User: The target is proline reductase from Bacillota.
Target sequence: MKVVLLFDQTQAGLGGKENPMLPLGGKNMGIGAYNMLEPFLKKQDASVIATLYCGDGFYLENKEDVTKKIAGMVKKMSPDVVIAAPSYNYEGYAKMCAEVGIFIEEKVNIPVVTAMSTECDSVISAYKDKITIVKMPKKGGTGLTDSLDHICQLAGLKARNDNLEEFKNSFCY
Starting minibinder: SVERLQRLWDEIRDDAAFDEAIELLEAAPPPPPEPGGEWSFDDFLSAVFGGSPVDEDALDALERAVEAAR

In silico complex, binder last:
């Protein structure tokens, strides 16, 4: 299956808190956090065709523009699924993932996976009924490896249009 | 031109204009990706059309949709 990754500056490996204004861009390969996802993507027979990235600060200042451009690129690339994860406790990135993900699912009909910890409670409360959000452990908690596997399992289920009810009950908010 | 599409994309305000832009983009074949290169949205559009002229009738339709949303 074909995957597009959606990352902030941190997950892309293009800086951290010092680079929140990274402009929207892309690369035709997996980068950054892809390395942690790769074993679990392989279990799903998934190939990353591109990584899209945008600083979480840049997104917050340019929401409509960033959302439309990401949606256009995703539509043109036609992946089977977009992985807008892992957000962990990064609320700005979690917000971008949920809001852009909802727009992609509603406007271009490509499934999106999001994932974040309970530390992003405002994003979870606002969006859990509009997009599927995988549970991730809090900072310093256990089960990180399992949550990365769950992200990729959900990507596989959504890409195949499999029933999600049991997975959502077990691993999503 | 691709530059005209790049400018019009920045002016999309509603679903009708977005749908016109998507139709225009979908009419072009997918670009071959360049290995290892980082690119902008404008670079992505340029790659999609390969430096070839964008359909001017399609651009006129997009412009009308953009203006109708104002």
């Amino acid at each position: 299956m074909k995957v597009v990754l959606l990352f902030d500056q941190t997950q892309a490996g293009l800086g951290g808190k010092e680079n929140p204004m990274l402009p929207l861009g892309g690369k035709n390969m997996g980068i950054g956090a892809y390395n942690m996802l790769e074993p679990f993507l392989k279990k799903q027979d998934a190939s990353v065709i591109a990584t899209l990235y945008c600083g979480d600060g840049f997104y917050l200042e340019n929401k409509e523009d960033v959302t439309k451009k990401i949606a256009g690129m995703v539509k043109k690339m036609s992946p089977d699924v977009v992985i807008a994860a892992p957000s962990y406790n990064y609320e700005g990135y979690a917000k971008m993932c949920a809001e852009v993900g909802i727009f992609i699912e509603e406007k271009v009909n490509i499934p999106v996976v999001t994932a974040m910890s309970t530390e992003c409670d405002s994003v979870i409360s606002a969006y859990k009924d509009k997009i599927t959000i995988v549970k991730m452990p809090k900072k310093g908690g256990t089960g990180l490896t399992d949550s990365l596997d769950h992200i990729c399992q959900l990507a596989g289920l959504k890409a195949r249009n499999d029933n999600l009810e049991e997975f959502k009950n077990s691993f999503c908010y | 031109s691709v530059e005209r599409l790049q400018r019009l994309w920045d002016e999309i305000r509603d679903d009708a204009a977005f749908d016109e832009a998507i139709e225009l983009l979908e009419a072009a074949p997918p670009p071959p990706p360049e290995p290892g290169g980082e690119w902008s949205f404008d670079d992505f559009l340029s790659a999609v059309f390969g430096g070839s002229p964008v359909d001017e009738d399609a651009l006129d339709a997009l412009e009308r949709a953009v203006e109708a949303a104002r």

Advisor: Every structure and binding outcome here comes from prediction, not measurement.

User: Tell me if changing the binder's F to I at position 18 and E to A at position 38 compromises binding.

Advisor: Yes, predicted binding is severely compromised. The binder's F18, in helix 2, nestles among the target's K68, A71, F103, K107 and V108, whereas its E38 only grazes the target. The mutant cannot be placed reliably. Losing the broad aromatic ring is a plausible cause, though neither change is isolated.

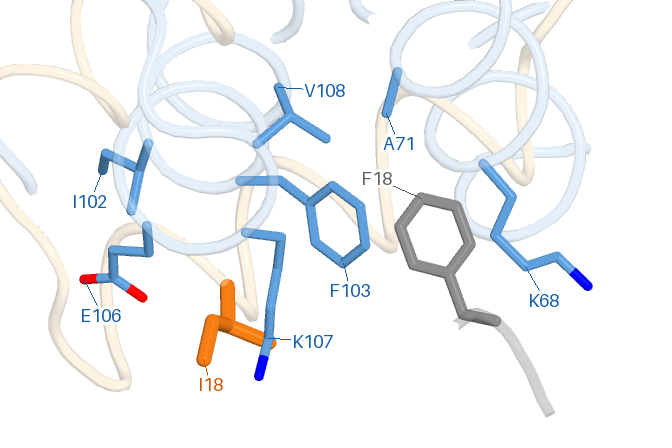
F to I at position 18, overlaid on the earlier pose near target K68, F103 and V108, with the old side chain gray, the new orange and target residues blue. Here and below, any dashes link polar atoms that lie close in one sampled model; the description keeps to bonds found in a majority of the models.

User: Evaluate the effect on affinity of G to Y at position 36 and F to M at position 41.

Advisor: Predicted affinity falls sharply. The new Y36, in the binder's strand, hardly reaches target N28, while M41 in helix 3 meets target K69 and M73 just as phenylalanine does. Binder I12 loses a backbone hydrogen bond to target K68, and binder E26 gains a salt bridge to target K75. These contacts leave the size of the drop unexplained.

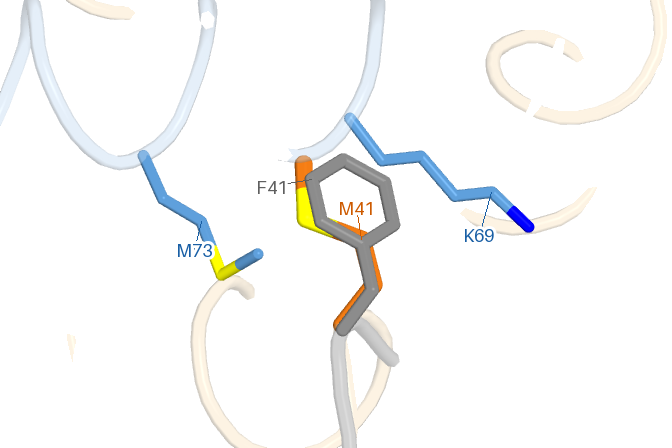
F to M at position 41, beside target K69 and M73.

User: With P to L at position 33 and W to F at position 39, does the binder hold on as well as before?

Advisor: Yes, and it is predicted to hold on better, so this mutant becomes the incumbent. In the binder's loop, P33 only brushes target N28, but leucine rests against target I49. In the strand, F39 keeps the backbone hydrogen bond to target G26 and the packing against G26, K27 and L52, giving up N28 and M73. Either the added nonpolar contact or the smaller ring could help.

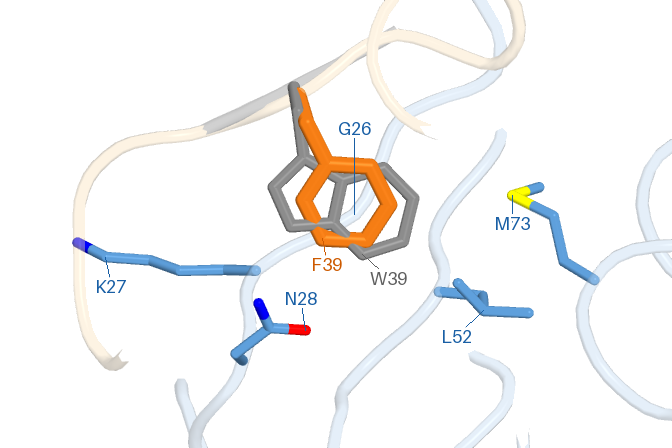
W to F at position 39, among target G26, K27, N28, L52 and M73.

User: Tell me if F to I at position 18 with F to N at position 41 compromises binding.

Advisor: Yes, modelled binding is far weaker, and no dependable pose emerges. The binder loses one ring beside target F103 and another against target K69 and M73. Small, polar asparagine is probably a poor partner for methionine and the carbon stem of lysine.

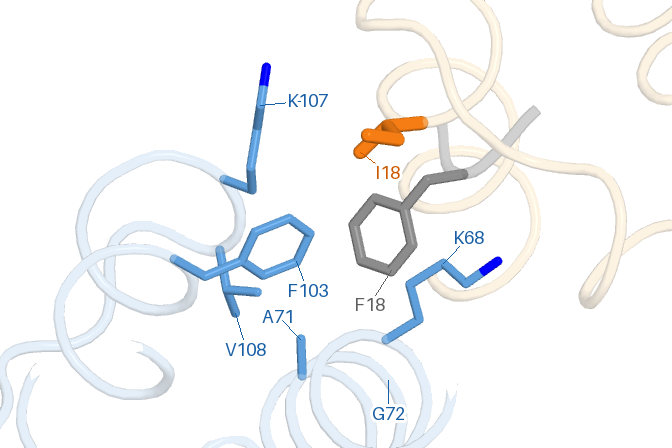
F to I at position 18, near target K68, A71, F103 and V108.

User: Evaluate F to R at position 18 with G to D at position 36.

Advisor: Computed affinity drops steeply, with no trustworthy pose. Arginine would bring positive charge to the target's lysine-flanked nonpolar patch around A71 and F103. Aspartate may also restrict the binder's strand, where glycine only skims target K27.

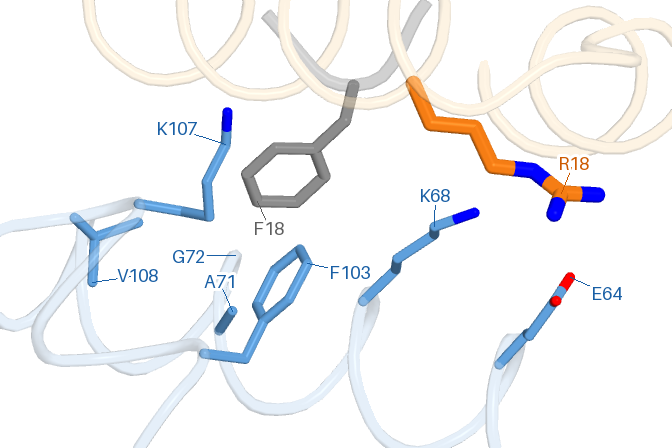
F to R at position 18, overlaid on the earlier pose near target K68, F103 and K107.

User: Does the binder hold on as well with P to L at position 35, F to S at position 39 and F to M at position 44?

Advisor: No, it is predicted to hold on far less well. Binder S39 keeps the backbone bond to target G26 but loses all the ring's packing. In helix 3, M44 retains target M73 but trades K76 and M77 for G25, G26 and L52. Binder L35 gains contact with target K27 and N28, which apparently cannot make up for two missing rings.

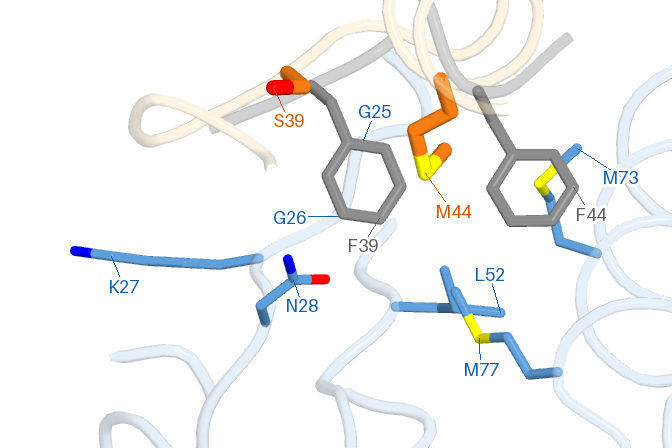
F to S at position 39 and F to M at position 44, near target G26, L52, M73 and M77.

User: Tell me if L to D at position 33 with F to W at position 39 compromises binding.

Advisor: Yes, predicted binding weakens. Aspartate loses leucine's contact with target I49 and finds no lasting partner. Tryptophan reaches target N28 and M73 again and hydrogen-bonds to N28, so more contacts at one position need not make a better design.

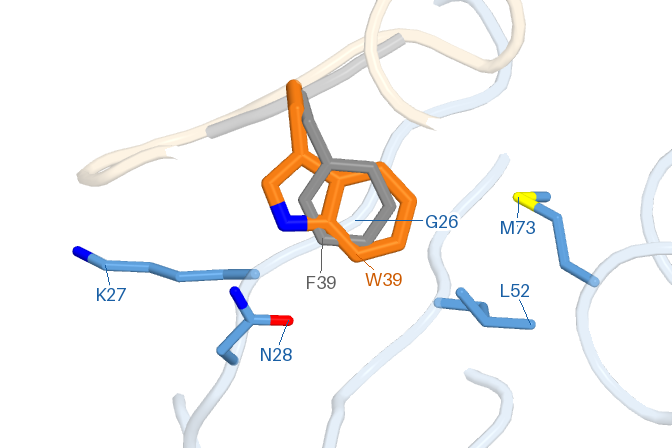
F to W at position 39, beside target G26, N28, L52 and M73.

User: Evaluate D to Q at position 15, F to Y at position 18 and L to V at position 25.

Advisor: Expected affinity decreases greatly. All three lie in the binder's helix 2. Neutral Q15 loses the salt bridge to target K107, and the shorter V25 no longer reaches target G72. Y18 hydrogen-bonds to the target backbone at K68 and G72 but leaves A71 and V108, suggesting that its hydroxyl disturbs a snug nonpolar fit.

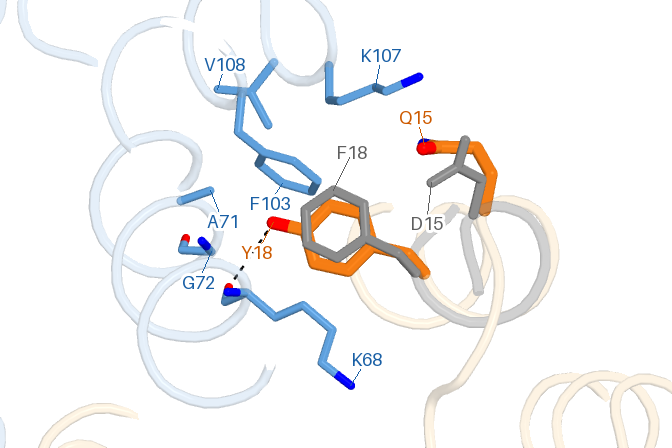
F to Y at position 18 and D to Q at position 15, near target K68, G72, F103 and K107.

User: Does the binder hold on as well with R to P at position 13, L to F at position 25 and F to I at position 44?

Advisor: No, its modelled hold is much weaker. Binder F25 preserves leucine's contacts, I44 loses target M77, and loop position 13 remains marginal. Elsewhere, backbone bonds to target N28 appear, but the salt bridge to target K107 and packing against V108 and I49 vanish, and binder D14 nears the like-charged target E64. The harm may be spread across the interface.

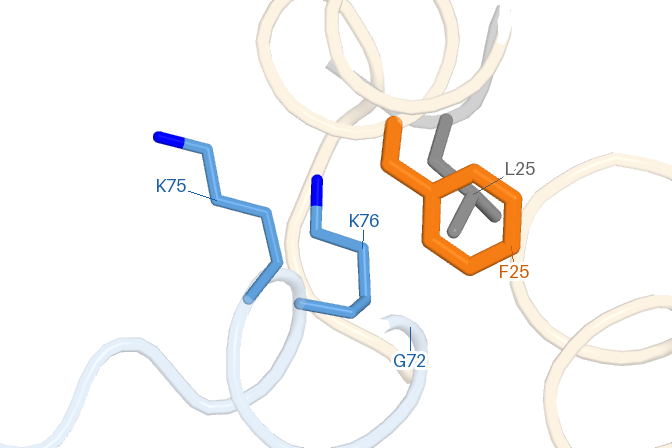
L to F at position 25, beside target G72, K75 and K76.

User: Tell me if F to L at position 18 with A to Y at position 28 compromises binding.

Advisor: Yes, binding is predicted to suffer. Binder L18 touches target K68, F103 and K107 but misses A71 and V108, so hydrophobicity without the ring's shape may be insufficient. In the loop, Y28 simply keeps alanine's backbone bond to target K76, while neighbouring P29 loses its own.

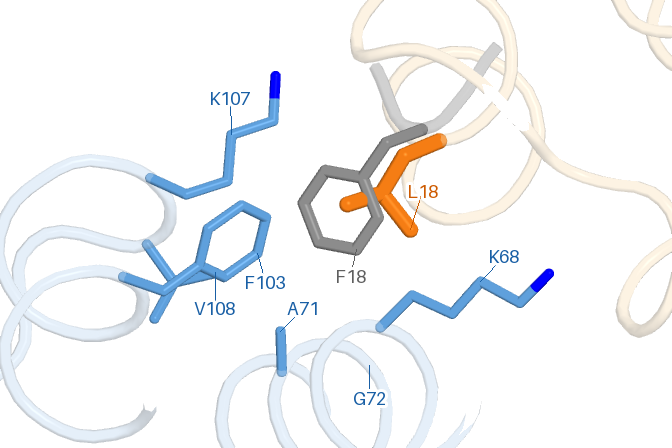
F to L at position 18, among target K68, A71, F103, K107 and V108.

User: Evaluate L to D at position 25, P to Q at position 31 and F to I at position 44.

Advisor: Predicted affinity decreases drastically, and the mutant has no reliable placement. In the incumbent, all three residues lean on target K76, with L25 also covering target G72, and F44 target M73 and M77. Two polar replacements and a smaller side chain probably dismantle this nonpolar cluster.

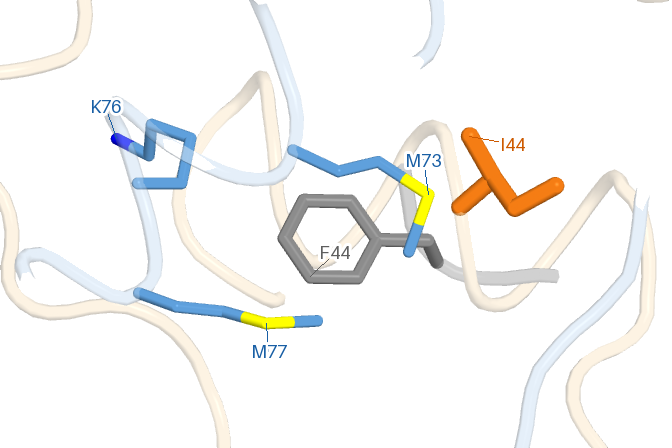
F to I at position 44, near target M73, K76 and M77.

User: Does the binder hold on as well with L to I at position 33 and D to E at position 43?

Advisor: Yes, about as well in the prediction, and the incumbent stays. Binder I33 loses the contact with target I49, hinting that this contact is dispensable. Position 43, in helix 3, has no consistent target partner with either acid.

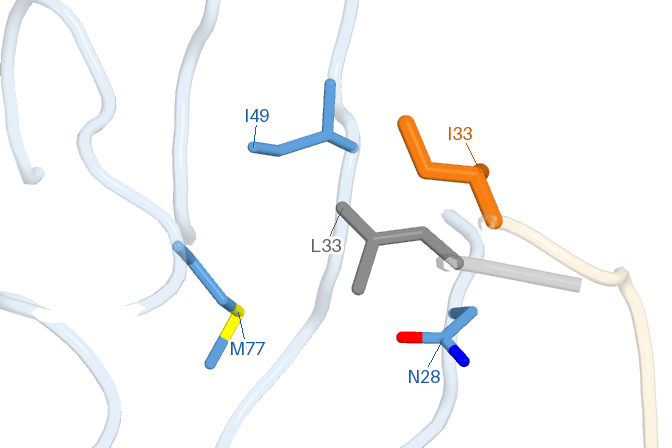
L to I at position 33, with target N28, I49 and M77.

User: Tell me if F to H at position 18, E to I at position 26 and L to F at position 33 compromise binding.

Advisor: Yes, computed binding is weaker. Binder H18 hydrogen-bonds to the backbone of target K68 but loses A71 and V108, perhaps because a smaller, polar ring suits them poorly. Binder I26 still lies against target K75, F33 exchanges target I49 for N28, and binder P31 loses contact with target K76.

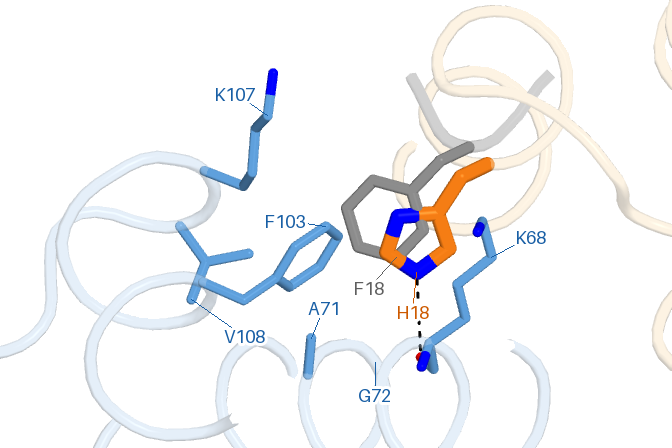
F to H at position 18, near target K68, A71, F103 and V108.

User: Evaluate A to G at position 28, G to Q at position 37 and S to E at position 46.

Advisor: Predicted affinity increases, making this mutant the incumbent. Binder position 37, previously just brushing the target, now pairs backbone to backbone with target N28. The binder's G36 and L33 also gain backbone bonds to N28, although packing against target I49 and Y53 disappears. Binder G28 keeps its bond to target K76, and E46 makes no stable contact. Better strand pairing is a plausible explanation, but no single change can take the credit.

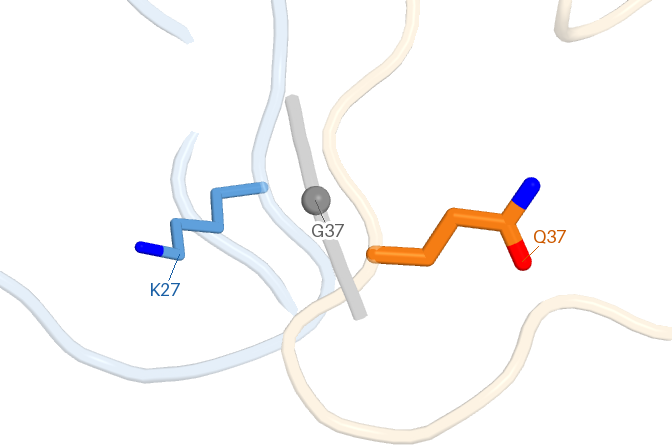
G to Q at position 37, beside target K27.

User: Does the binder hold on as well with P to A at position 32 and A to G at position 69?

Advisor: Yes, it is predicted to hold on even better, and both changes join the incumbent. Neither loop position 32 nor position 69 in helix 4 steadily touches the target, before or after. Binder R13 no longer sits near target K68, which may ease repulsion, but the contacts offer no firm explanation.

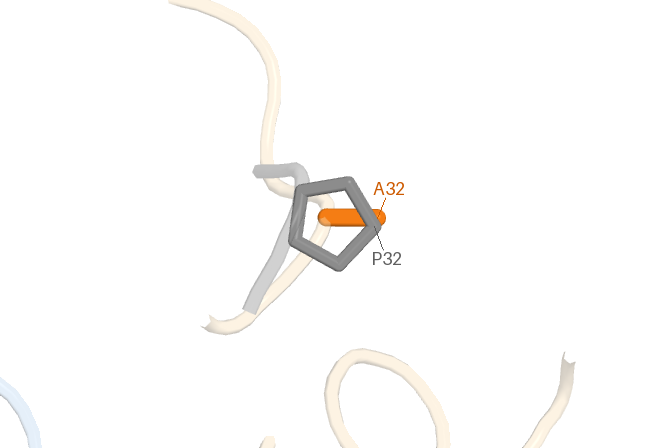
P to A at position 32, with no target residue close enough to draw.

User: Tell me if L to S at position 33 with F to H at position 39 compromises binding.

Advisor: Yes, modelled binding declines. Both new residues hydrogen-bond to target N28, but binder E34 loses its backbone bond there. H39 stays on target G26 while losing the packing against K27, N28, L52 and M73. Polar bonds seem a poor exchange for that coverage.

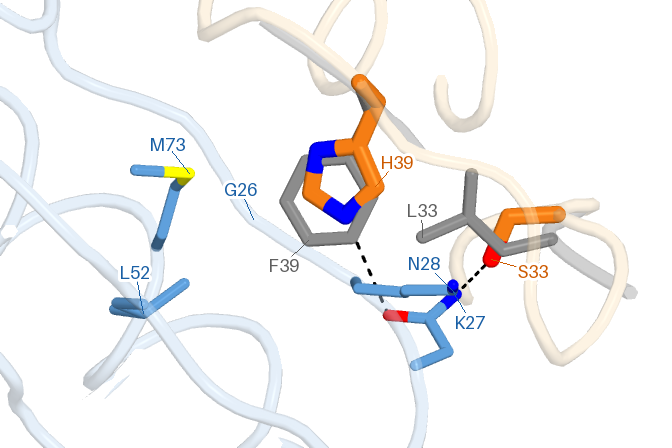
F to H at position 39 and L to S at position 33, near target G26, N28, L52 and M73.

User: Evaluate E to Q at position 26 with F to Q at position 39.

Advisor: Predicted affinity falls a long way, leaving no credible pose. Glutamine removes the binder's negative charge beside target K75 and replaces the ring covering target L52 and M73. The ring is the likelier loss, given the other mutants with polar residues at position 39.

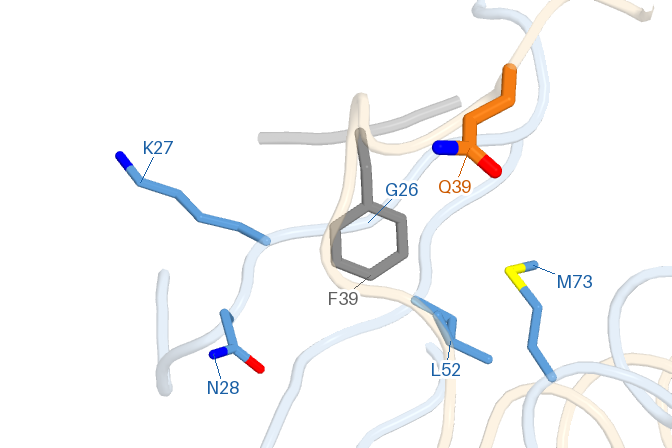
F to Q at position 39, overlaid on the earlier pose near target G26, L52 and M73.

User: Which design is best overall, and what does this target want?

Advisor: The best is the incumbent, predicted to bind far better than the start, with a confidently modelled interface: SVERLQRLWDEIRDDAAFDEAIELLEAGPPPALEPGQEFSFDDFLEAVFGGSPVDEDALDALERAVEAGR

It carries A to G at position 28, P to A at 32, P to L at 33, G to Q at 37, W to F at 39, S to E at 46 and A to G at 69.

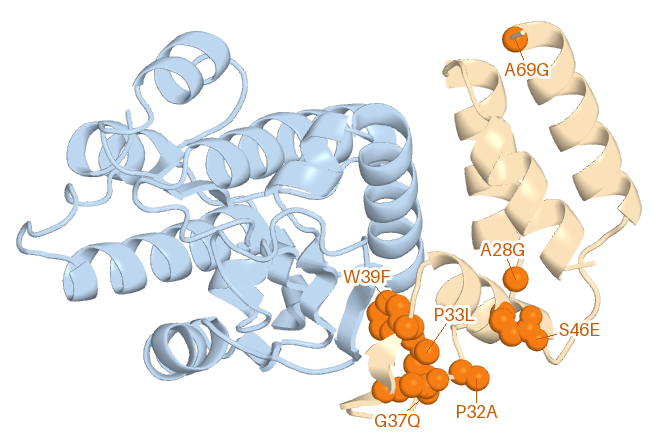
The final complex, with the target pale blue, the binder pale orange and side chains differing from the start as orange spheres.

Since every mutant combines changes, individual preferences are inferences. The predictions favor phenylalanine at four binder positions: 18 against target A71, F103 and V108; 39 against G26, K27 and L52; 41 against K69 and M73; and 44 against M73, K76 and M77. They also favor binder L25 against target G72 and K76, and a strand whose backbone pairs with target G26 and N28. The binder's acidic D10 and D15 form salt bridges to target K69 and K107, though D10 is never varied.

Loop position 33 appears more tolerant, and gains can come from residues outside the contact surface. The predictions argue against replacing the four rings with aliphatic or polar side chains, even when the replacement adds a hydrogen bond.